Scientist: The target is a DUF192 domain-containing protein from Methylophilus: MKVMILHSQRTIVSTLNVAEGYFSRLRGLMFRKALNSGEGLLIKPCKQIHTHFMRFPIDAIFMDHKNVVIHIEHGLRPWKITPFYKQALSVLEVNQGCAVDINLGDTLEIVK

The starting nanobody, numbered sequentially, is: QVQLVESGGGSVQPGESLRLSCQASGRGSNLPVMAWYRQAPGKQRELVARIAYNGNTDYGDSAWGRFTISRDNTRNTVYLQMTSLNVEDTAVYYCNGIGFPYDDDGGLAEYWGRGTQVTVSS

Backbone model:
Amino acid sequence: MKVMILHSQRTIVSTLNVAEGYFSRLRGLMFRKALNSGEGLLIKPCKQIHTHFMRFPIDAIFMDHKNVVIHIEHGLRPWKITPFYKQALSVLEVNQGCAVDINLGDTLEIVK
Amino acid sequence: QVQLVESGGGSVQPGESLRLSCQASGRGSNLPVMAWYRQAPGKQRELVARIAYNGNTDYGDSAWGRFTISRDNTRNTVYLQMTSLNVEDTAVYYCNGIGFPYDDDGGLAEYWGRGTQVTVSS
Repeated sequence: MKVMILHSQRTIVSTLNVAEGYFSRLRGLMFRKALNSGEGLLIKPCKQIHTHFMRFPIDAIFMDHKNVVIHIEHGLRPWKITPFYKQALSVLEVNQGCAVDINLGDTLEIVK
Repeated sequence: QVQLVESGGGSVQPGESLRLSCQASGRGSNLPVMAWYRQAPGKQRELVARIAYNGNTDYGDSAWGRFTISRDNTRNTVYLQMTSLNVEDTAVYYCNGIGFPYDDDGGLAEYWGRGTQVTVSS
């Protein structure tokens, strides 16, 4: 699965993993050494994340039920807890810098 | 609801040891990250140590070389073994845990115990 920015057709994730279970959503990327190039993790449902025991910073993209971007944490460092975003339904976690061209209000599209 | 209950605090002399315990109970009490914090009078609360469900640990500066965090997942209990205590270790020690709420609204729940007093004096 891939993730693309709808308006530009730019691919931001070429290998998407999805976390939907209670423990997989809490674990997220804990203990991993890195995300591979083009790799992303979609956490759903999710309105708030933690980065405890993460080993690298990330960009965290918060989206509503229509995959419209409502907030982006750029360069979110380990050992943090984000604010609670009531309108979020999911969070896309990518390598730091991968969200640089994404703006609030953009729609992300998940493509097979 | 998750409840965290600390025990093992008390008064000791410099150089002595104490072991703190934190029992987690209630629905969802198998928390993926648990921690000890402390707060001395007039100071900000500071991290002592964190421990993940898989046993991985992270220590604050104050714990370096003297304190050991551990957990027993079968008893849902986290421990803080404190050695070589000195007067600067006098504080209320708080158990902390992080998980999703049981209702699963997508947020994080942060739980705090009521704290246990550790006093180091000669």

Colleague: All structures and outcomes here are computed predictions, with no experimental confirmation.

Scientist: The first candidate makes I98L and F100L in the binder's CDR3. I98 grazes the target's H52 and I81; F100 rests on its helical Y22, R25 and L26, with a backbone hydrogen bond to Y22. Does predicted binding drop?

Colleague: No, it climbs, and this becomes the incumbent. L100 keeps those contacts and L98 reaches the target's H50, though binder V33 loses target H52. Leucine's different branching may suit position 98, but neither replacement is tested alone.

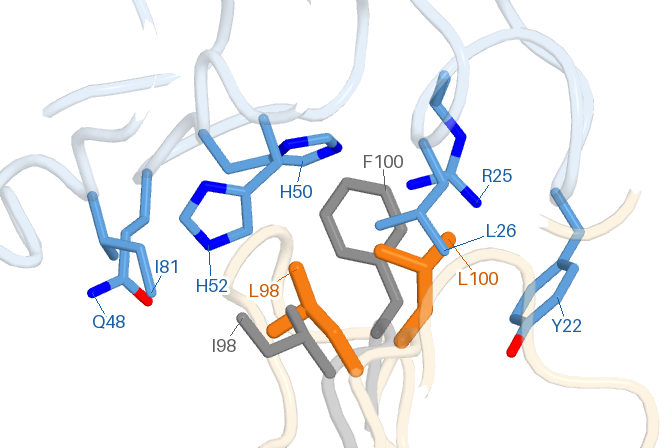
I98L and F100L near target Y22, R25, L26, H50 and H52, with old side chains gray, new ones orange and target residues blue. Dashes in these pictures mark polar contacts in a single prediction; the description keeps to bonds found in a majority of the models.

Scientist: Next come L98H and E110V in CDR3. L98 meets target H50, and E110 skims target I81. Is this predicted to be the better binder?

Colleague: No, far worse. No reliable pose emerges, so contacts cannot explain it or separate the replacements.

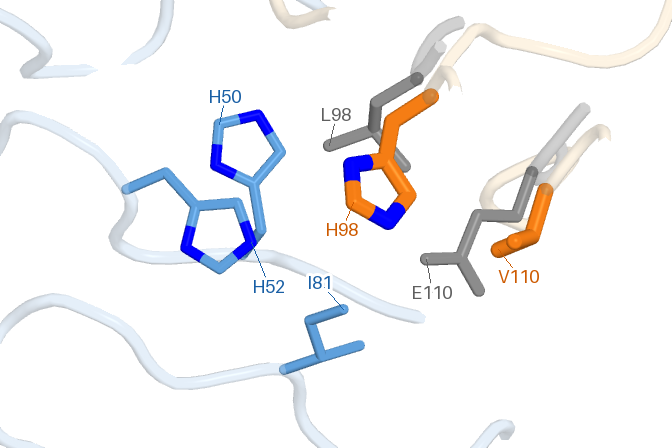
L98H and E110V with target H50, H52 and I81.

Scientist: In CDR2, R50 lies against target F53 and W79, and N54 against target F31. Would R50N with N54R be preferred over the incumbent?

Colleague: No, the incumbent is predicted to bind far better. N50 keeps both aromatic neighbors and hydrogen-bonds to target H52, but R54 finds no stable partner. Binder A52 and Y53 also lose F31, suggesting a loosened hold on that ring.

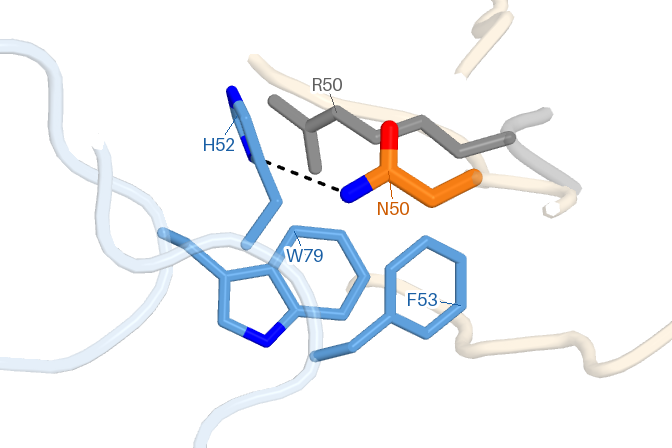
R50N with target H52, F53 and W79.

Scientist: P32 in CDR1 touches target F23 and L26, while N56 in CDR2 touches target F31 and F53. Could P32V with N56I boost affinity?

Colleague: Yes, predicted binding improves, and both carry forward. V32 contacts target L26 and M30, and I56 keeps both phenylalanines. Nonpolar side chains plausibly suit these greasy surfaces, where an amide would be costly to bury.

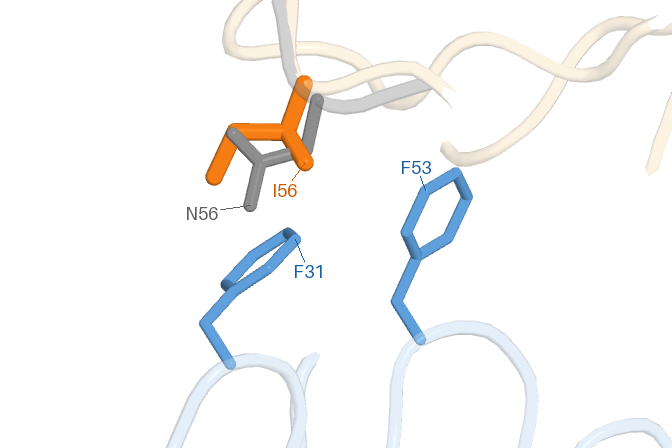
N56I with target F31 and F53.

Scientist: V33 in CDR1 sits against target F53. With V33H as the only difference, would predicted binding stay the same?

Colleague: No, it would fall sharply. H33 touches target H52 as well as F53, but binder R50 and D58 lose F53. The larger, more polar ring probably disturbs its neighbors' packing.

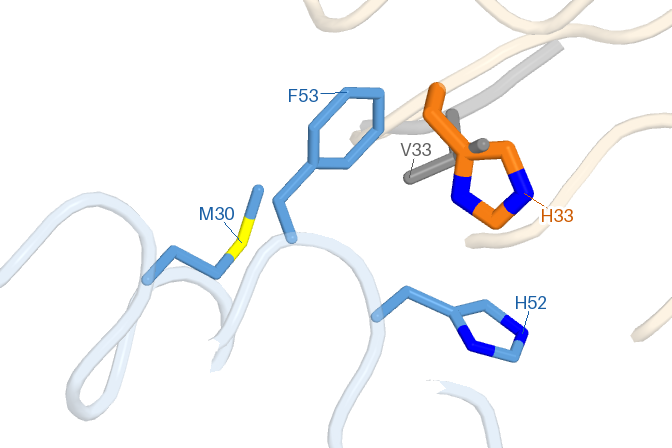
V33H with target M30, H52 and F53.

Scientist: Consider N30I in CDR1 with L108A in CDR3. N30 brushes target Y22. L108 lies along target Q48, I49 and H50, its backbone hydrogen-bonded to Q48. Does predicted binding drop?

Colleague: Yes, it drops. I30 gains target F23 and a backbone bond to Y22. A108 keeps a backbone bond to Q48 but stops packing against it, and binder D105 loses target F84. Alanine may fill too little space, though N30I could contribute.

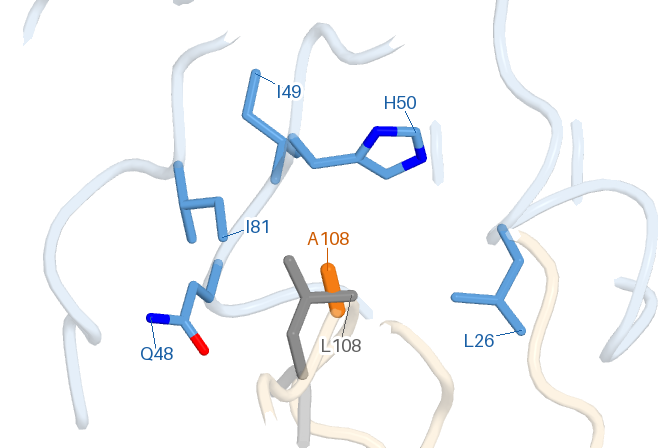
L108A with target Q48, I49 and H50.

Scientist: In CDR2, Y53 leans on target F31, and T57 hardly reaches target F53. Is Y53S with T57D predicted to bind better?

Colleague: No, far worse. S53 has no lasting contact, D57 stays peripheral, and binder R50 and D58 lose target F53. Removing the ring or adding a charge could each unsettle this loop.

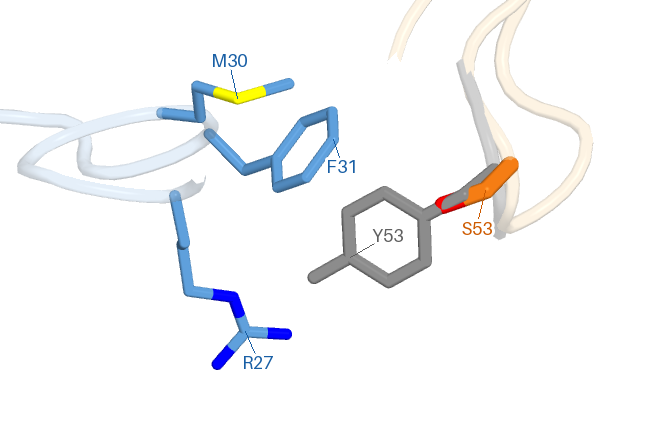
Y53S with target R27, M30 and F31.

Scientist: Now L100F and L108F. L100 touches target Y22 and L26, and L108 follows the target's Q48 to H50 stretch. Would this candidate be preferred?

Colleague: No, the incumbent is predicted to bind better. F100 adds target R25 and a backbone bond to Y22, and F108 keeps leucine's partners, while binder R50 loses target F53. The rings may fit less comfortably despite their contacts.

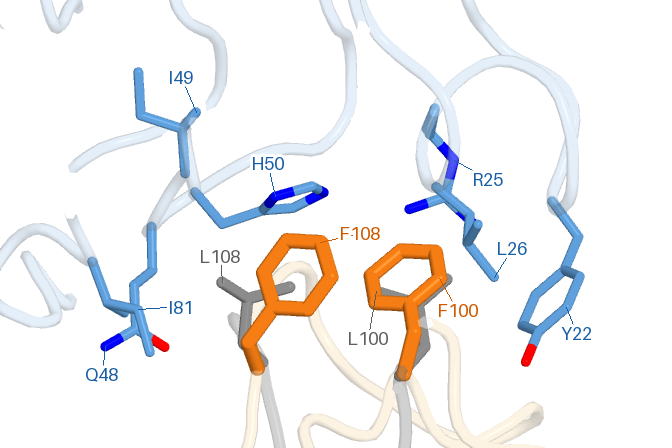
L100F and L108F with target Y22, R25, L26, Q48, I49 and H50.

Scientist: Could L108N alone boost binding, given leucine's packing on target Q48, I49 and H50?

Colleague: No, predicted binding falls steeply. N108 only grazes Q48, binder G106 loses its backbone bonds to target K47 and Q48, and binder D105 leaves target F84. Leucine's nonpolar packing apparently anchors this stretch of CDR3, which a similarly sized amide cannot do.

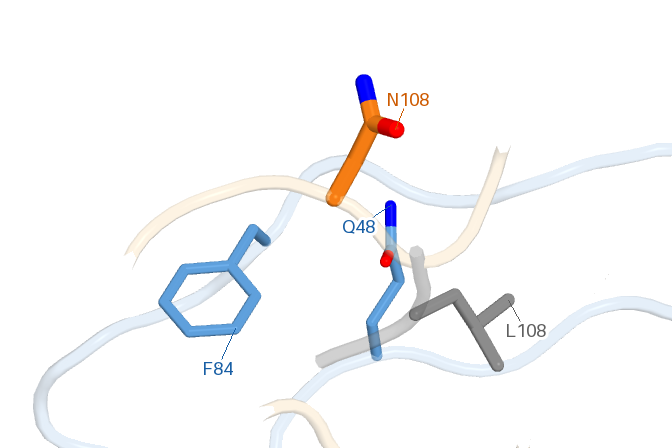
L108N with target Q48 and F84, the old binder overlaid on the new pose.

Scientist: If L108F were the only difference, at that same site on target Q48, I49 and H50, would predicted binding hold?

Colleague: No, it would decrease greatly. F108 keeps all three partners and the backbone bond, and binder L98 gains target I81. The contacts don't explain the loss; shape may matter as well as hydrophobicity.

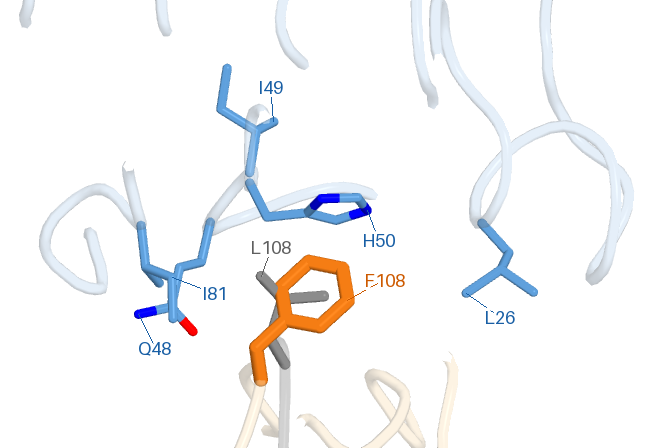
L108F with target Q48, I49, H50 and I81.

Scientist: Take I51P in CDR2 with L98M. I51 skims target F53, and L98 contacts target H50. Does predicted binding drop?

Colleague: Yes, heavily, and no dependable pose remains. Proline removes a backbone hydrogen-bond donor and could distort the binder's strand, but methionine's share is unknown.

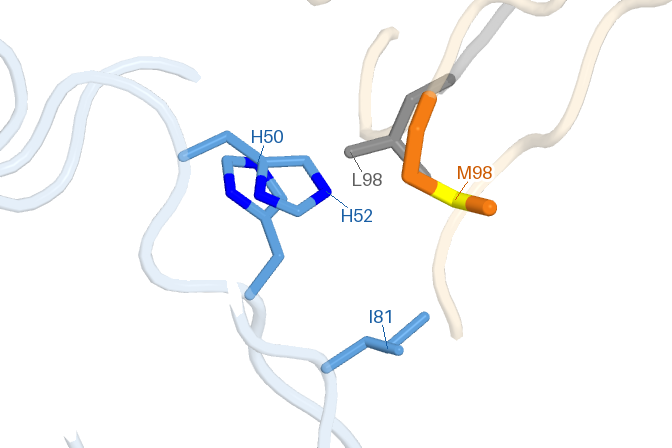
L98M with target H50, H52 and I81.

Scientist: L100 rests on the target helix at Y22 and L26. Is L100M predicted to be the better binder?

Colleague: Yes, and it becomes the incumbent. M100 touches target Y22, R25 and L26, with a backbone bond to Y22. Phenylalanine, and leucine in an earlier model, make those contacts too, so the advantage may lie in how flexible methionine molds to the helix.

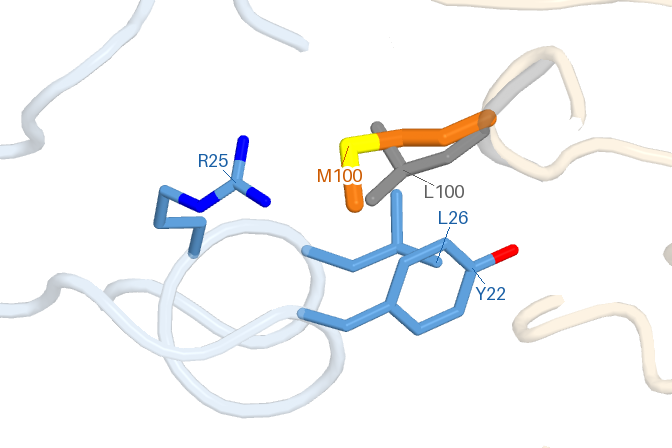
L100M with target Y22, R25 and L26.

Scientist: R50 contacts target F53 and W79, and D104 in CDR3 forms a salt bridge with target R25. Would R50L with D104L be preferred?

Colleague: No, predictions strongly favor the incumbent. L50 keeps both rings and adds target H52, but L104 loses the bridge and only brushes target K47 and F84. Binder V32, Y53 and L98 also shed contacts. The missing charge pair may matter, as may arginine's attraction to aromatic faces.

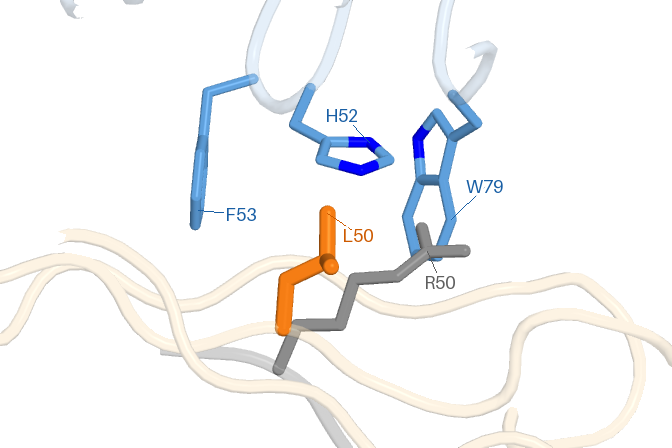
R50L with target H52, F53 and W79.

Scientist: Could Y53L with T57N boost binding? Y53 sits on target F31, and T57 at the edge of target F53.

Colleague: No, predicted binding weakens. L53 contacts target F23 instead, N57 remains marginal, and binder D58 loses target F53 and W79. Either replacement might shift CDR2 on this aromatic patch.

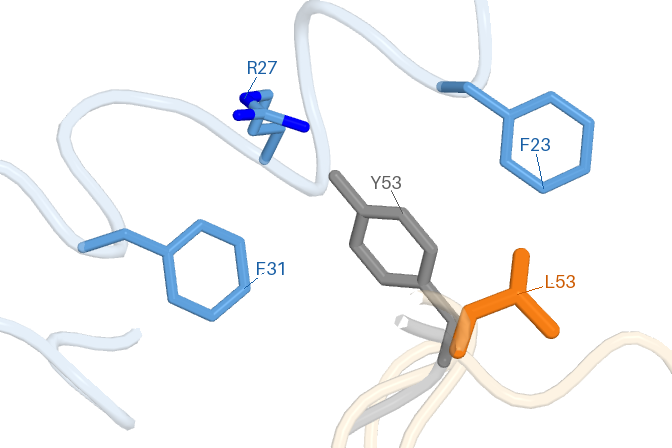
Y53L with target F23, R27 and F31.

Scientist: With M100 in place, L108 still lies along target Q48, I49 and H50. Would L108F alone leave predicted binding unchanged?

Colleague: No, it would decrease. F108 retains those contacts and also reaches target L26. Again the contacts offer no explanation, though the repeated loss suggests that leucine fits better.

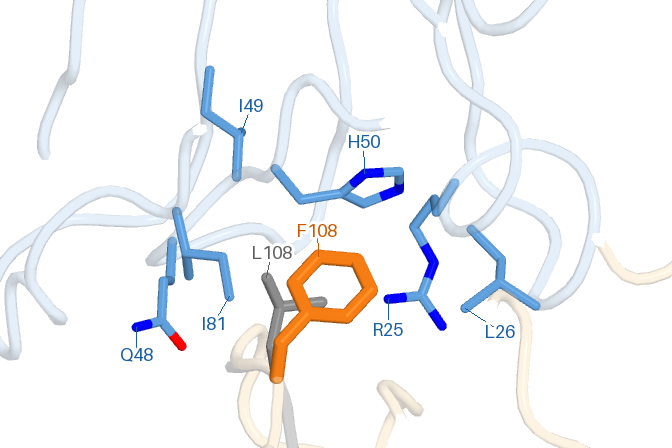
L108F with target L26, Q48, I49 and H50.

Scientist: Consider Y53F and D58T in CDR2. Y53 touches target F31, and D58 touches target F53 and W79. Does predicted binding drop?

Colleague: Yes, although both new residues keep the same partners. The tyrosine hydroxyl or the aspartate charge may help in ways these contacts don't reveal.

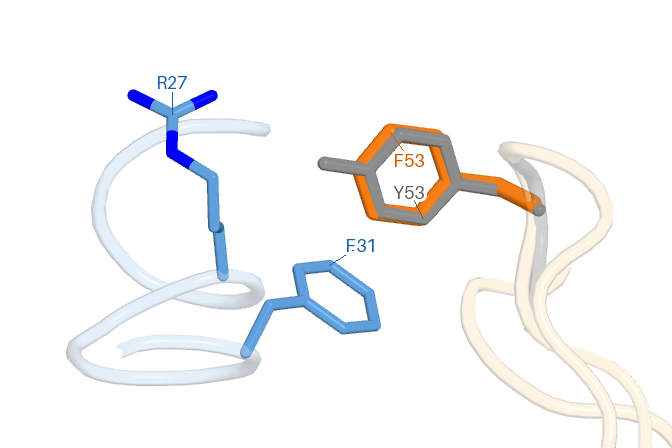
Y53F with target R27 and F31.

Scientist: V32 sits against target L26 and M30. Is V32P, restoring the starting residue, predicted to bind better?

Colleague: No, worse. P32 keeps L26 but loses M30, and binder D58 loses target F53. This isolates a benefit of valine, probably its reach toward M30 or its freer backbone.

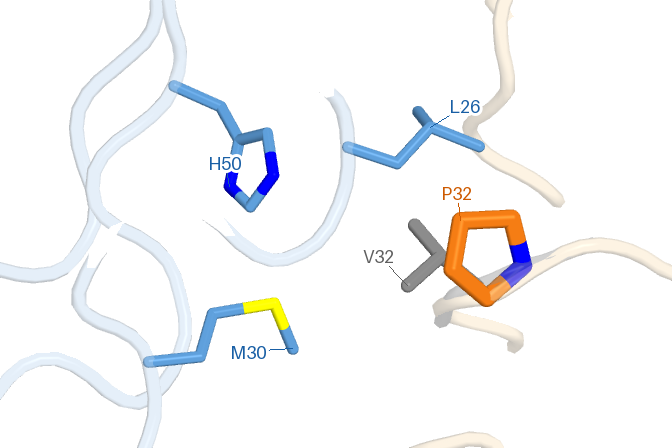
V32P with target L26, M30 and H50.

Scientist: Which design comes out best overall?

Colleague: The one carrying P32V, N56I, I98L and F100M, which has a confidently modelled interface and is predicted to bind far better than the start: QVQLVESGGGSVQPGESLRLSCQASGRGSNLVVMAWYRQAPGKQRELVARIAYNGITDYGDSAWGRFTISRDNTRNTVYLQMTSLNVEDTAVYYCNGLGMPYDDDGGLAEYWGRGTQVTVSS

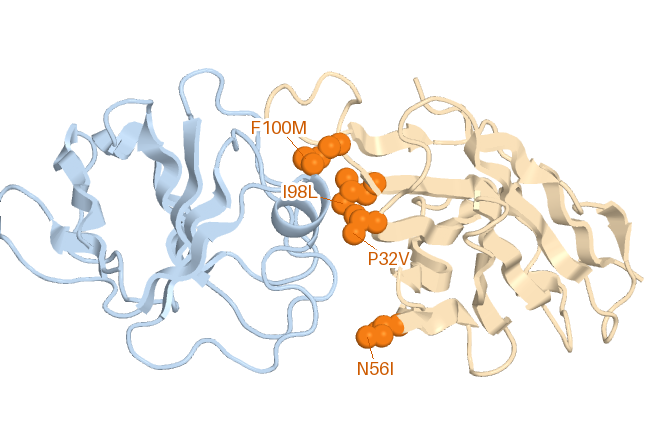
The final complex, with the target pale blue, the binder pale orange and side chains that differ from the start as orange spheres.

Scientist: What does this target want from a binder?

Colleague: The predictions favor well-fitted nonpolar side chains. On the target's helix around Y22 and L26, they favor methionine at binder position 100 and valine at 32, which also reaches target M30. Along the target's K47 to H50 loop, they favor leucine at 108, supporting the backbone bonds from binder G106. The target's F31, F53 and W79 are covered by the binder's compact V33 together with R50, A52, Y53, N54, I56 and D58. Binder L98 meets target H50 and H52, and binder D104 pairs with target R25. Support for the individual CDR2 residues, L98 and D104 is less direct, since they change only in pairs.

The predictions disfavor histidine at 33, proline at 32, and asparagine or phenylalanine at 108, along with the combinations that remove R50, Y53 or the salt bridge. An added contact does not by itself mean stronger predicted binding, particularly when neighboring residues lose theirs.